Side-chain choices in a nanobody against an Hsp90 activator homologue

A single tryptophan, set in a loop, distinguished the binding site on this target, an Activator of Hsp90 ATPase homologue 1/2-like C-terminal domain-containing protein. The site also included other loop residues, a hydrophobic patch on the strands and an acidic stretch of helix. All structures and binding outcomes here were computed, and none was measured in an experiment.

Target sequence: MTQPVLIRAAKPETFTVERDYDHPVSLVFWAFTDLEAKQMWYGGKPKWEVTHHTLDLTVGGWEKWRGRPHGDAPWMTNDGFYLDILPDERIIHQYTMTMDGKLFTVSQQVLEFASKGQGSHIRLTEQILFIDGVDHLEDRISGTQGMLDSLNAHLDTLPEKQK

Starting nanobody (VHH) sequence: EVQLVESGGGLVQPGGSLRLSCAASGFTFDVFDMSWVRQAPGKGLEWIGRINMFGTASYNPSLESLVTISRDNSKNTLYLQMNSLRAEDTATYYCARNWNFFSTSIEDLDYWGQGTTVTVSS

Co-folded model of the target and the binder:
Amino acid sequence: MTQPVLIRAAKPETFTVERDYDHPVSLVFWAFTDLEAKQMWYGGKPKWEVTHHTLDLTVGGWEKWRGRPHGDAPWMTNDGFYLDILPDERIIHQYTMTMDGKLFTVSQQVLEFASKGQGSHIRLTEQILFIDGVDHLEDRISGTQGMLDSLNAHLDTLPEKQK
Amino acid sequence: EVQLVESGGGLVQPGGSLRLSCAASGFTFDVFDMSWVRQAPGKGLEWIGRINMFGTASYNPSLESLVTISRDNSKNTLYLQMNSLRAEDTATYYCARNWNFFSTSIEDLDYWGQGTTVTVSS
Repeated sequence: MTQPVLIRAAKPETFTVERDYDHPVSLVFWAFTDLEAKQMWYGGKPKWEVTHHTLDLTVGGWEKWRGRPHGDAPWMTNDGFYLDILPDERIIHQYTMTMDGKLFTVSQQVLEFASKGQGSHIRLTEQILFIDGVDHLEDRISGTQGMLDSLNAHLDTLPEKQK
Repeated sequence: EVQLVESGGGLVQPGGSLRLSCAASGFTFDVFDMSWVRQAPGKGLEWIGRINMFGTASYNPSLESLVTISRDNSKNTLYLQMNSLRAEDTATYYCARNWNFFSTSIEDLDYWGQGTTVTVSS
């Protein structure tokens, strides 16, 4: 049996990250789905330079994001579209990432939300193609964990009445 | 101005351990990947490893069992823990900043410290 030789390859991976939050599921879901709320914690804010972030929360709608961690870094995009939205329960979207216009990620991601006592639980599952060896699984997992930790830190700063 | 200052080098016996530090200033440390590189006397540069902004490190496979890279973003400090040191680990050790996150290439290291010397000898 002969395997084809691929000059530019896509490396498939799957990972899951889970977090508990001391916040009701509706607040956590809102933080992922309300653009102004998401802009307070997502995409490296406040330290990253973010030039574009728009979000159309409908099936077939797009979330578009452009930023970089510092002024010497290449520009990145993360552009995705929603496949499924179940309020307070599940979001499925597909996205791509580019670095200076060159594609390096193709992914689909499932966010699952559940109540856990007075708080909530998130399960994030991602099927990802790493294009041309730019990003690596271990780095992507740590970035995803960091994002979810930033959300927790942000939610902890909100007034109780905002829930 | 970007500054990287290594410390913690010195003389250590074979089989010993040593922790090097790199104090960073003049830039927003916690959004940069950082690397350690070494140069043994009369040899070329050898990349040791890289740590991303979240504390996940990747290593030169030949050194992976011997070293651990860590960082403390609240102190703007990068660390290299070395264990079971051998005479061939004698080198000048450099802290360096990655301008291109994800990169494992020495060519993507834009600022370097002056180095700290580790000598492994009886």

Residues are numbered sequentially along each chain, without an antibody numbering scheme. In the starting model, that tryptophan, target W48, lay against binder M53 in CDR2. The binder's CDR1 met target K47, P69 and H70, other CDR2 residues faced the target helix from E138 to G146, and CDR3 reached from the loop around target P74 to the hydrophobic patch. Each mutant was made from the best design so far and compared with it.

1. The sequence containing R50S was predicted to bind the target far more loosely than the starting design. In CDR2, binder R50 had formed a salt bridge with target D139 on the helix. Serine is short and uncharged, and the mutant could not be placed on the target with confidence, which suggested that the charge pair helped to anchor the binder. R50 was kept.

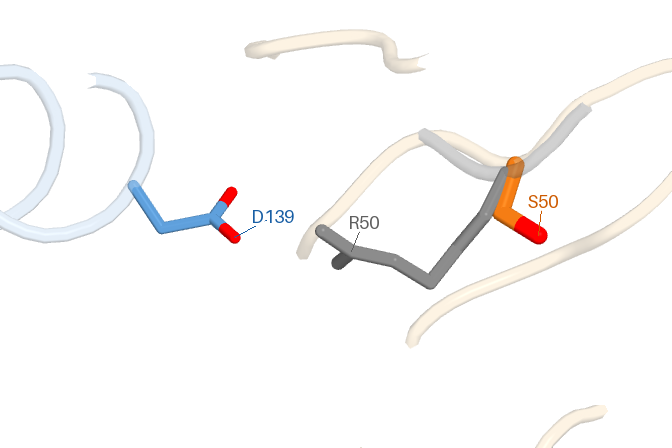
R50S laid onto the earlier design's pose near target D139, with the old side chain gray, the new one orange and the target residue blue. Only one of the repeated predictions is pictured each time, with dashes for its possible hydrogen bonds; the discussion ignores those that don't recur across predictions.

2. Binding-wise, the T104D mutant was predicted to be improved. Binder T104 in CDR3 had made no consistent contact, whereas the aspartate grazed target H136. The backbone of binder F102 also gained a hydrogen bond to that histidine, while binder T56 lost one to target S142. The benefit may have come from a better seating of CDR3, since the aspartate's own contact was so light. T104D was carried forward.

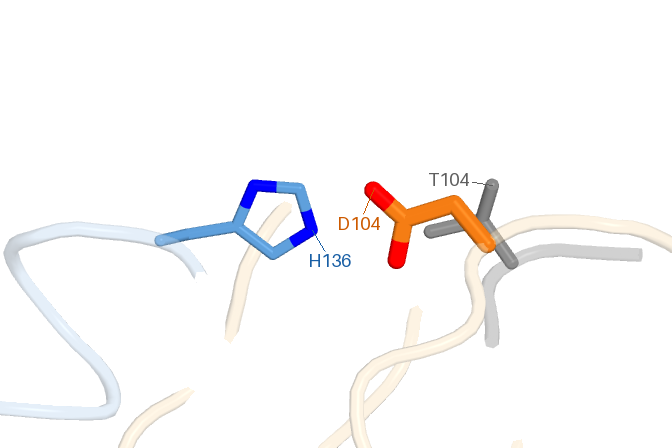
T104D beside target H136.

3. For F32Y/F101P, the predicted outcome was a gain of affinity. In CDR1, tyrosine preserved the ring packing of binder F32 against target H70 and added hydrogen bonds to target H70 and D72, polar partners suited to a hydroxyl group. In CDR3, proline retained the contacts of binder F101 with target P69, A73 and P74 but gave up M76 and M99. Binder F102 picked up target M76 and lost target D139. This comparison alone could not divide the credit, and both mutations entered the best design so far.

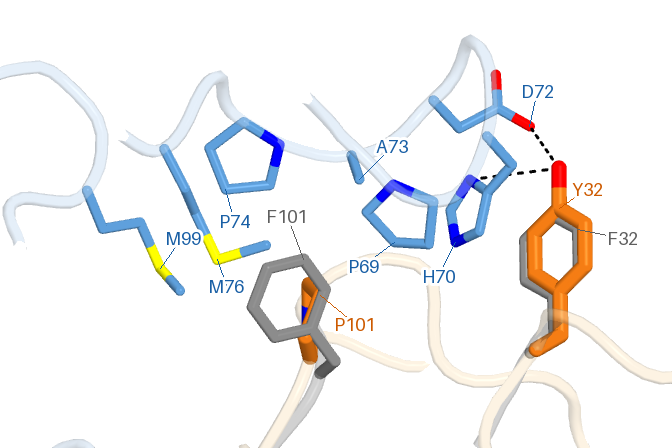
F32Y/F101P with target P69, H70, D72, A73, P74, M76 and M99.

4. W99R/D104T was predicted to disfavor complex formation. Binder W99 in CDR3 had brushed target H70, D72, A73 and P74, while arginine rested against D72 alone. Binder N100 gained packing with target P74, but binder P101 lost target A73 and P74. Restoring threonine at binder position 104 removed the light touch on target H136 and undid an earlier favorable mutation, so the loss could not be assigned to the arginine. Neither mutation was kept.

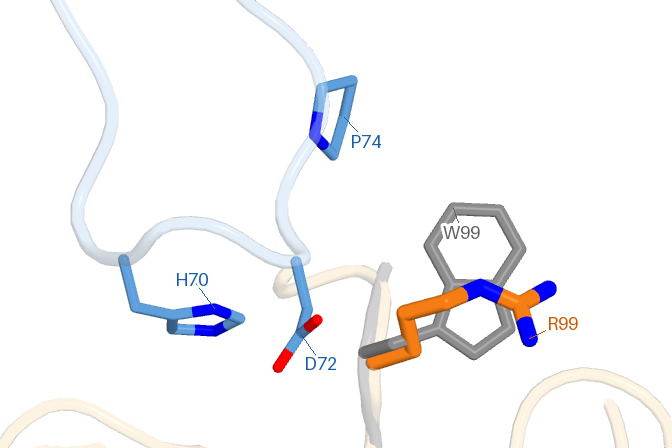
W99R with target H70, D72 and P74.

5. The sequence containing V31L/N52S bound more loosely in the prediction. Binder V31 in CDR1 had fitted against target K47, P69 and H70, and the longer leucine lost H70. Binder N52 in CDR2 had hydrogen-bonded to target D139 and S142, and the shorter serine reached only D139. The salt bridge from binder R50 disappeared too, as did packing of binder M53 on target W48 and binder F54 on target G146. New contacts from binder T56 to target D139 and binder P101 to target M76 apparently did not compensate. Either mutation could have been responsible, and both were dropped.

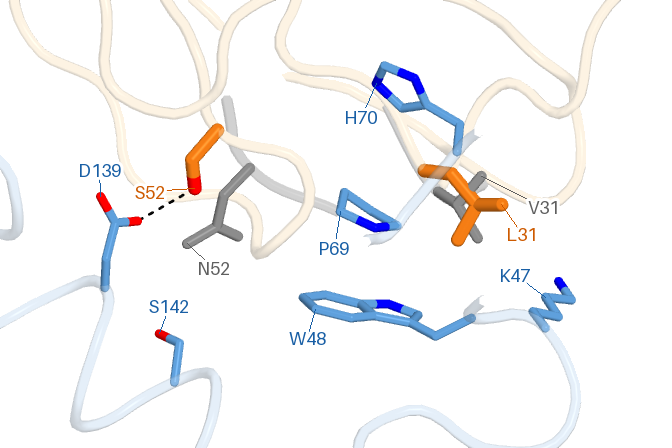
V31L/N52S with target K47, W48, P69, H70, D139 and S142.

6. Modelled binding of the V31D mutant was severely impaired. Aspartate kept the valine's contact with target H70 but lost K47 and P69, and neighboring binder D30 no longer packed against target K47. An acid near a lysine can look attractive, but this CDR1 position seemed to need a compact nonpolar group against the proline ring and the lysine's hydrocarbon stem. Valine stayed.

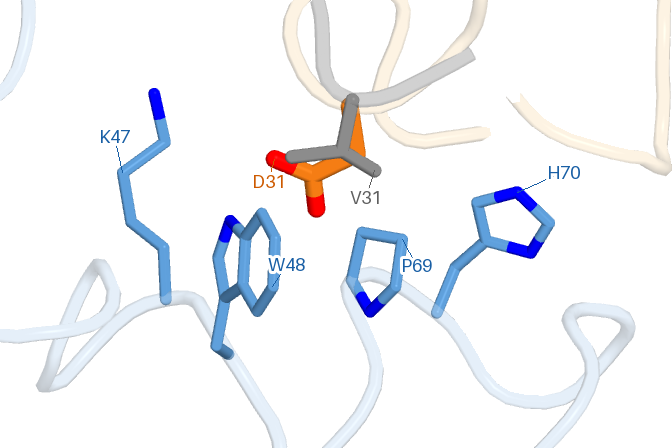
V31D with target K47, W48, P69 and H70.

7. For Y32A/N98K, the computed outcome was a large loss of affinity. Alanine removed the CDR1 ring that had lain against target H70, along with its hydrogen bonds to target H70 and D72. Lysine put a long, charged side chain in CDR3 where binder N98 had only skimmed target H70. No reliable complex emerged. Loss of the tyrosine was a plausible cause, but the lysine's effect could not be separated from it, and the pair was discarded.

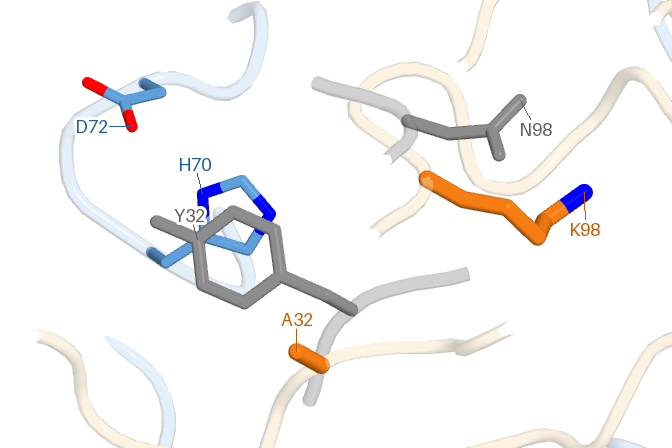
Y32A/N98K with target H70 and D72.

8. F102N was predicted to strongly disfavor complex formation. Binder F102 in CDR3 had nestled among target M76, M99, F104, V134 and D135, with its backbone hydrogen-bonded to target H136. The mutant had no dependable binding pose. A small polar amide probably could not replace an aromatic ring on this largely hydrophobic patch, and the phenylalanine was retained.

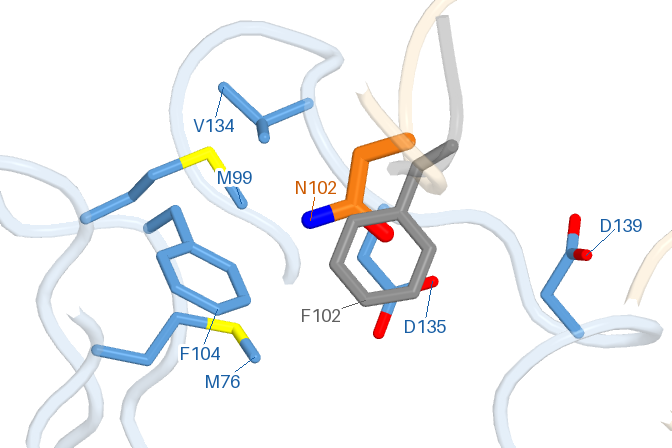
F102N laid onto the earlier design's pose, with target M76, M99, F104, V134, D135 and D139.

9. The sequence containing T56R was predicted to bind much more loosely. Binder T56 in CDR2 had packed against target E138. Arginine reached target E138, D139 and S142 and formed salt bridges with both acids, and the backbone of binder W99 gained a hydrogen bond to target H70. However, binder N52 lost its hydrogen bond to target D139, and binder P101 lost target A73 and P74. Accommodating the long side chain may have cost more across the interface than the new charge pairs returned. Threonine stayed.

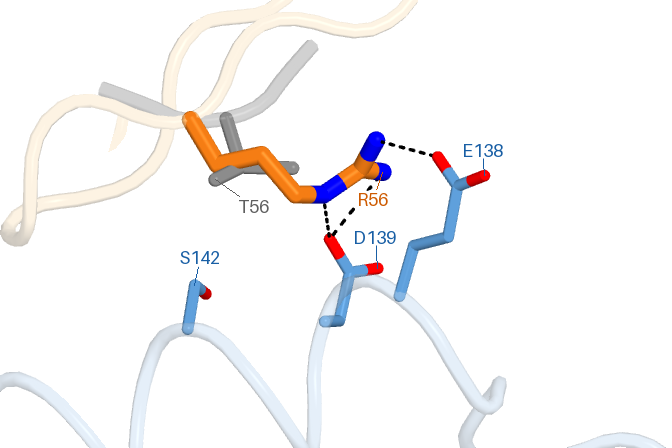
T56R with target E138, D139 and S142.

10. In predicted binding, the P101F mutant was impaired. Phenylalanine kept the proline's contacts with target P69, A73 and P74 and added W48, M76 and M99, while binder F102 exchanged target M76 for D139. This reversal isolated one mutation of mutant 3 and showed that proline was preferred with binder Y32 present. Proline may have held CDR3 in a useful shape, since its ring restricts the backbone. It was kept.

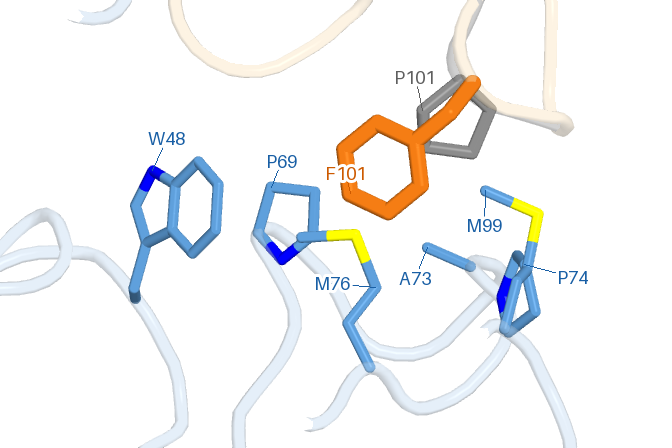
P101F with target W48, P69, A73, P74, M76 and M99.

11. V31F/F54Q gave a large predicted loss of affinity. Phenylalanine added bulk where binder V31 had fitted against target K47, P69 and H70. In CDR2, glutamine replaced the ring of binder F54, which had covered target S142, G143 and G146. Glycines leave a helix surface open for a flat ring to lie on. The mutant could not be positioned reliably, and crowding in CDR1, lost helix packing or both might have been the cause. Neither mutation was adopted.

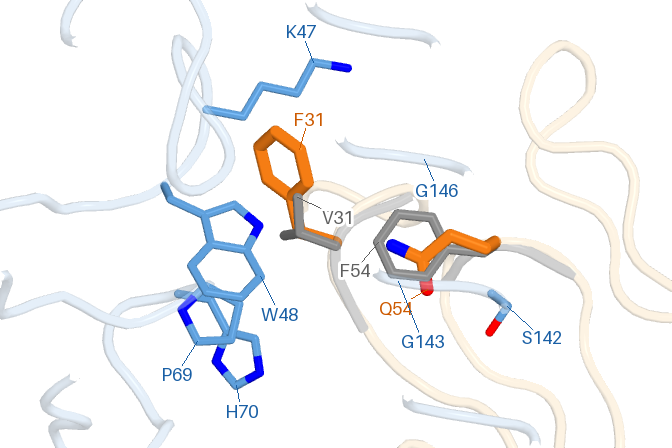
V31F/F54Q laid onto the earlier design's pose, with target K47, W48, P69, H70, S142, G143 and G146.

12. D30V was computed to greatly disfavor complex formation. Binder D30 in CDR1 had both packed against target K47 and formed a salt bridge with it. Valine cannot pair with a charge, and the mutant yielded no convincing complex, so this salt bridge was probably another anchor. The aspartate remained.

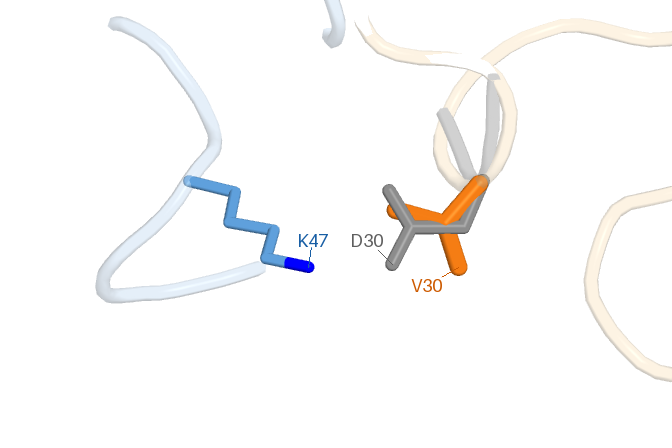
D30V laid onto the earlier design's pose beside target K47.

13. The sequence containing P101W bound more loosely in the model. Tryptophan kept the proline's contacts with target P69, A73 and P74, added W48, R68, M76 and M99, and hydrogen-bonded to the backbone of target P74. Binder F102 also gained target D139. The contacts did not explain the loss, although both aromatic residues falling behind proline fitted the idea that loop shape mattered here. Proline again stayed.

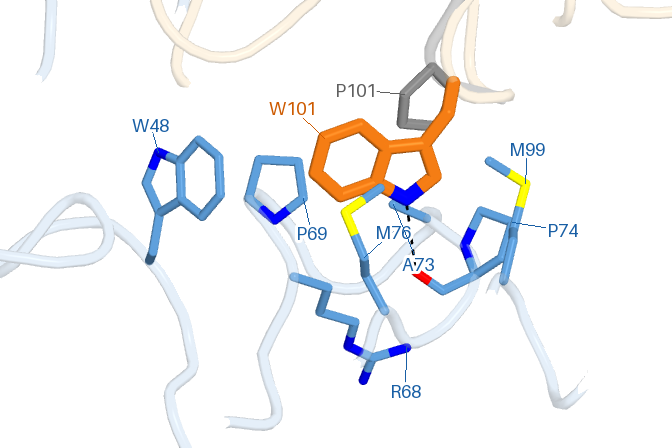
P101W with target W48, R68, P69, A73, P74, M76 and M99.

14. Predicted binding of the T56E mutant was badly impaired. Glutamate put a negative charge where threonine had rested against target E138, next to D139, and no trustworthy pose resulted. Repulsion probably contributed. Because arginine had also fared very poorly, however, side-chain length may have mattered as well as charge. Binder T56 was retained.

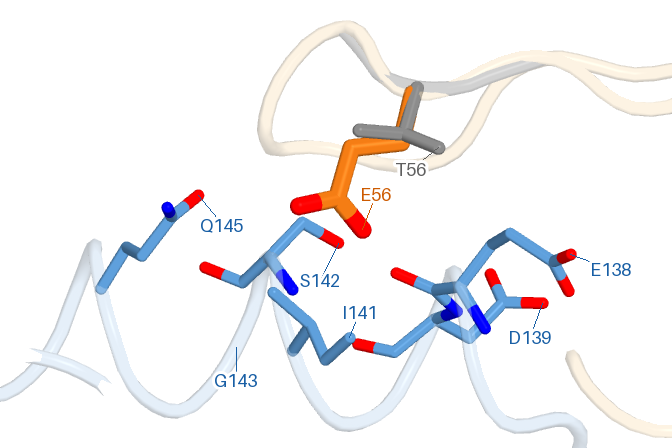
T56E laid onto the earlier design's pose, with target E138, D139, I141, S142, G143 and Q145.

15. For N100R, the predicted outcome was a gain of affinity. Binder N100 in CDR3 had made only glancing contact with target P74 and M99. Arginine packed against target M99 and formed a salt bridge with target D100, while binder F102 gained contact with target D139. A long hydrocarbon stem ending in a positive charge seemed well suited to a methionine beside an aspartate. N100R was carried forward.

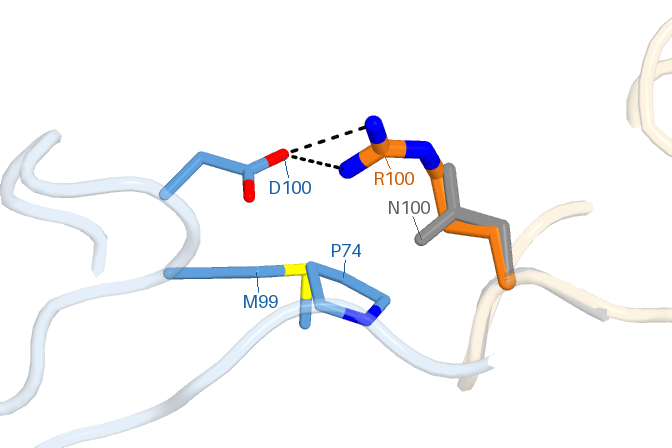
N100R with target P74, M99 and D100.

The best design overall carried F32Y/N100R/F101P/T104D and was predicted to bind far better than the starting design, with a confidently modelled interface.

Final sequence: EVQLVESGGGLVQPGGSLRLSCAASGFTFDVYDMSWVRQAPGKGLEWIGRINMFGTASYNPSLESLVTISRDNSKNTLYLQMNSLRAEDTATYYCARNWRPFSDSIEDLDYWGQGTTVTVSS

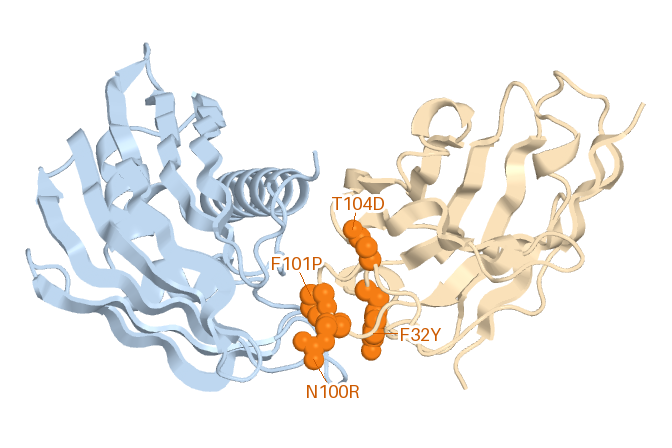
The whole final complex, with the target pale blue, the binder pale orange and the side chains that differ from the start as orange spheres.

The predictions favored a binder with an aromatic ring on the target's hydrophobic patch, supplied by F102, and with complementary charges around the site: binder D30 for target K47, binder R50 for target D139 and binder R100 for target D100. They also favored a compact nonpolar valine at binder position 31, a small neutral threonine at 56, proline at 101 and aspartate at 104. Binder Y32 and N52 supplied hydrogen bonds and F54 covered the helix glycines, although these positions were changed only alongside others.

The predictions argued against removing the charges at binder positions 30 and 50, putting an acid at 31, replacing the ring at 102 with a small polar group, or placing a long side chain of either charge at 56. Large aromatics at 101 were also disfavored, even though they touched more of the target than proline did.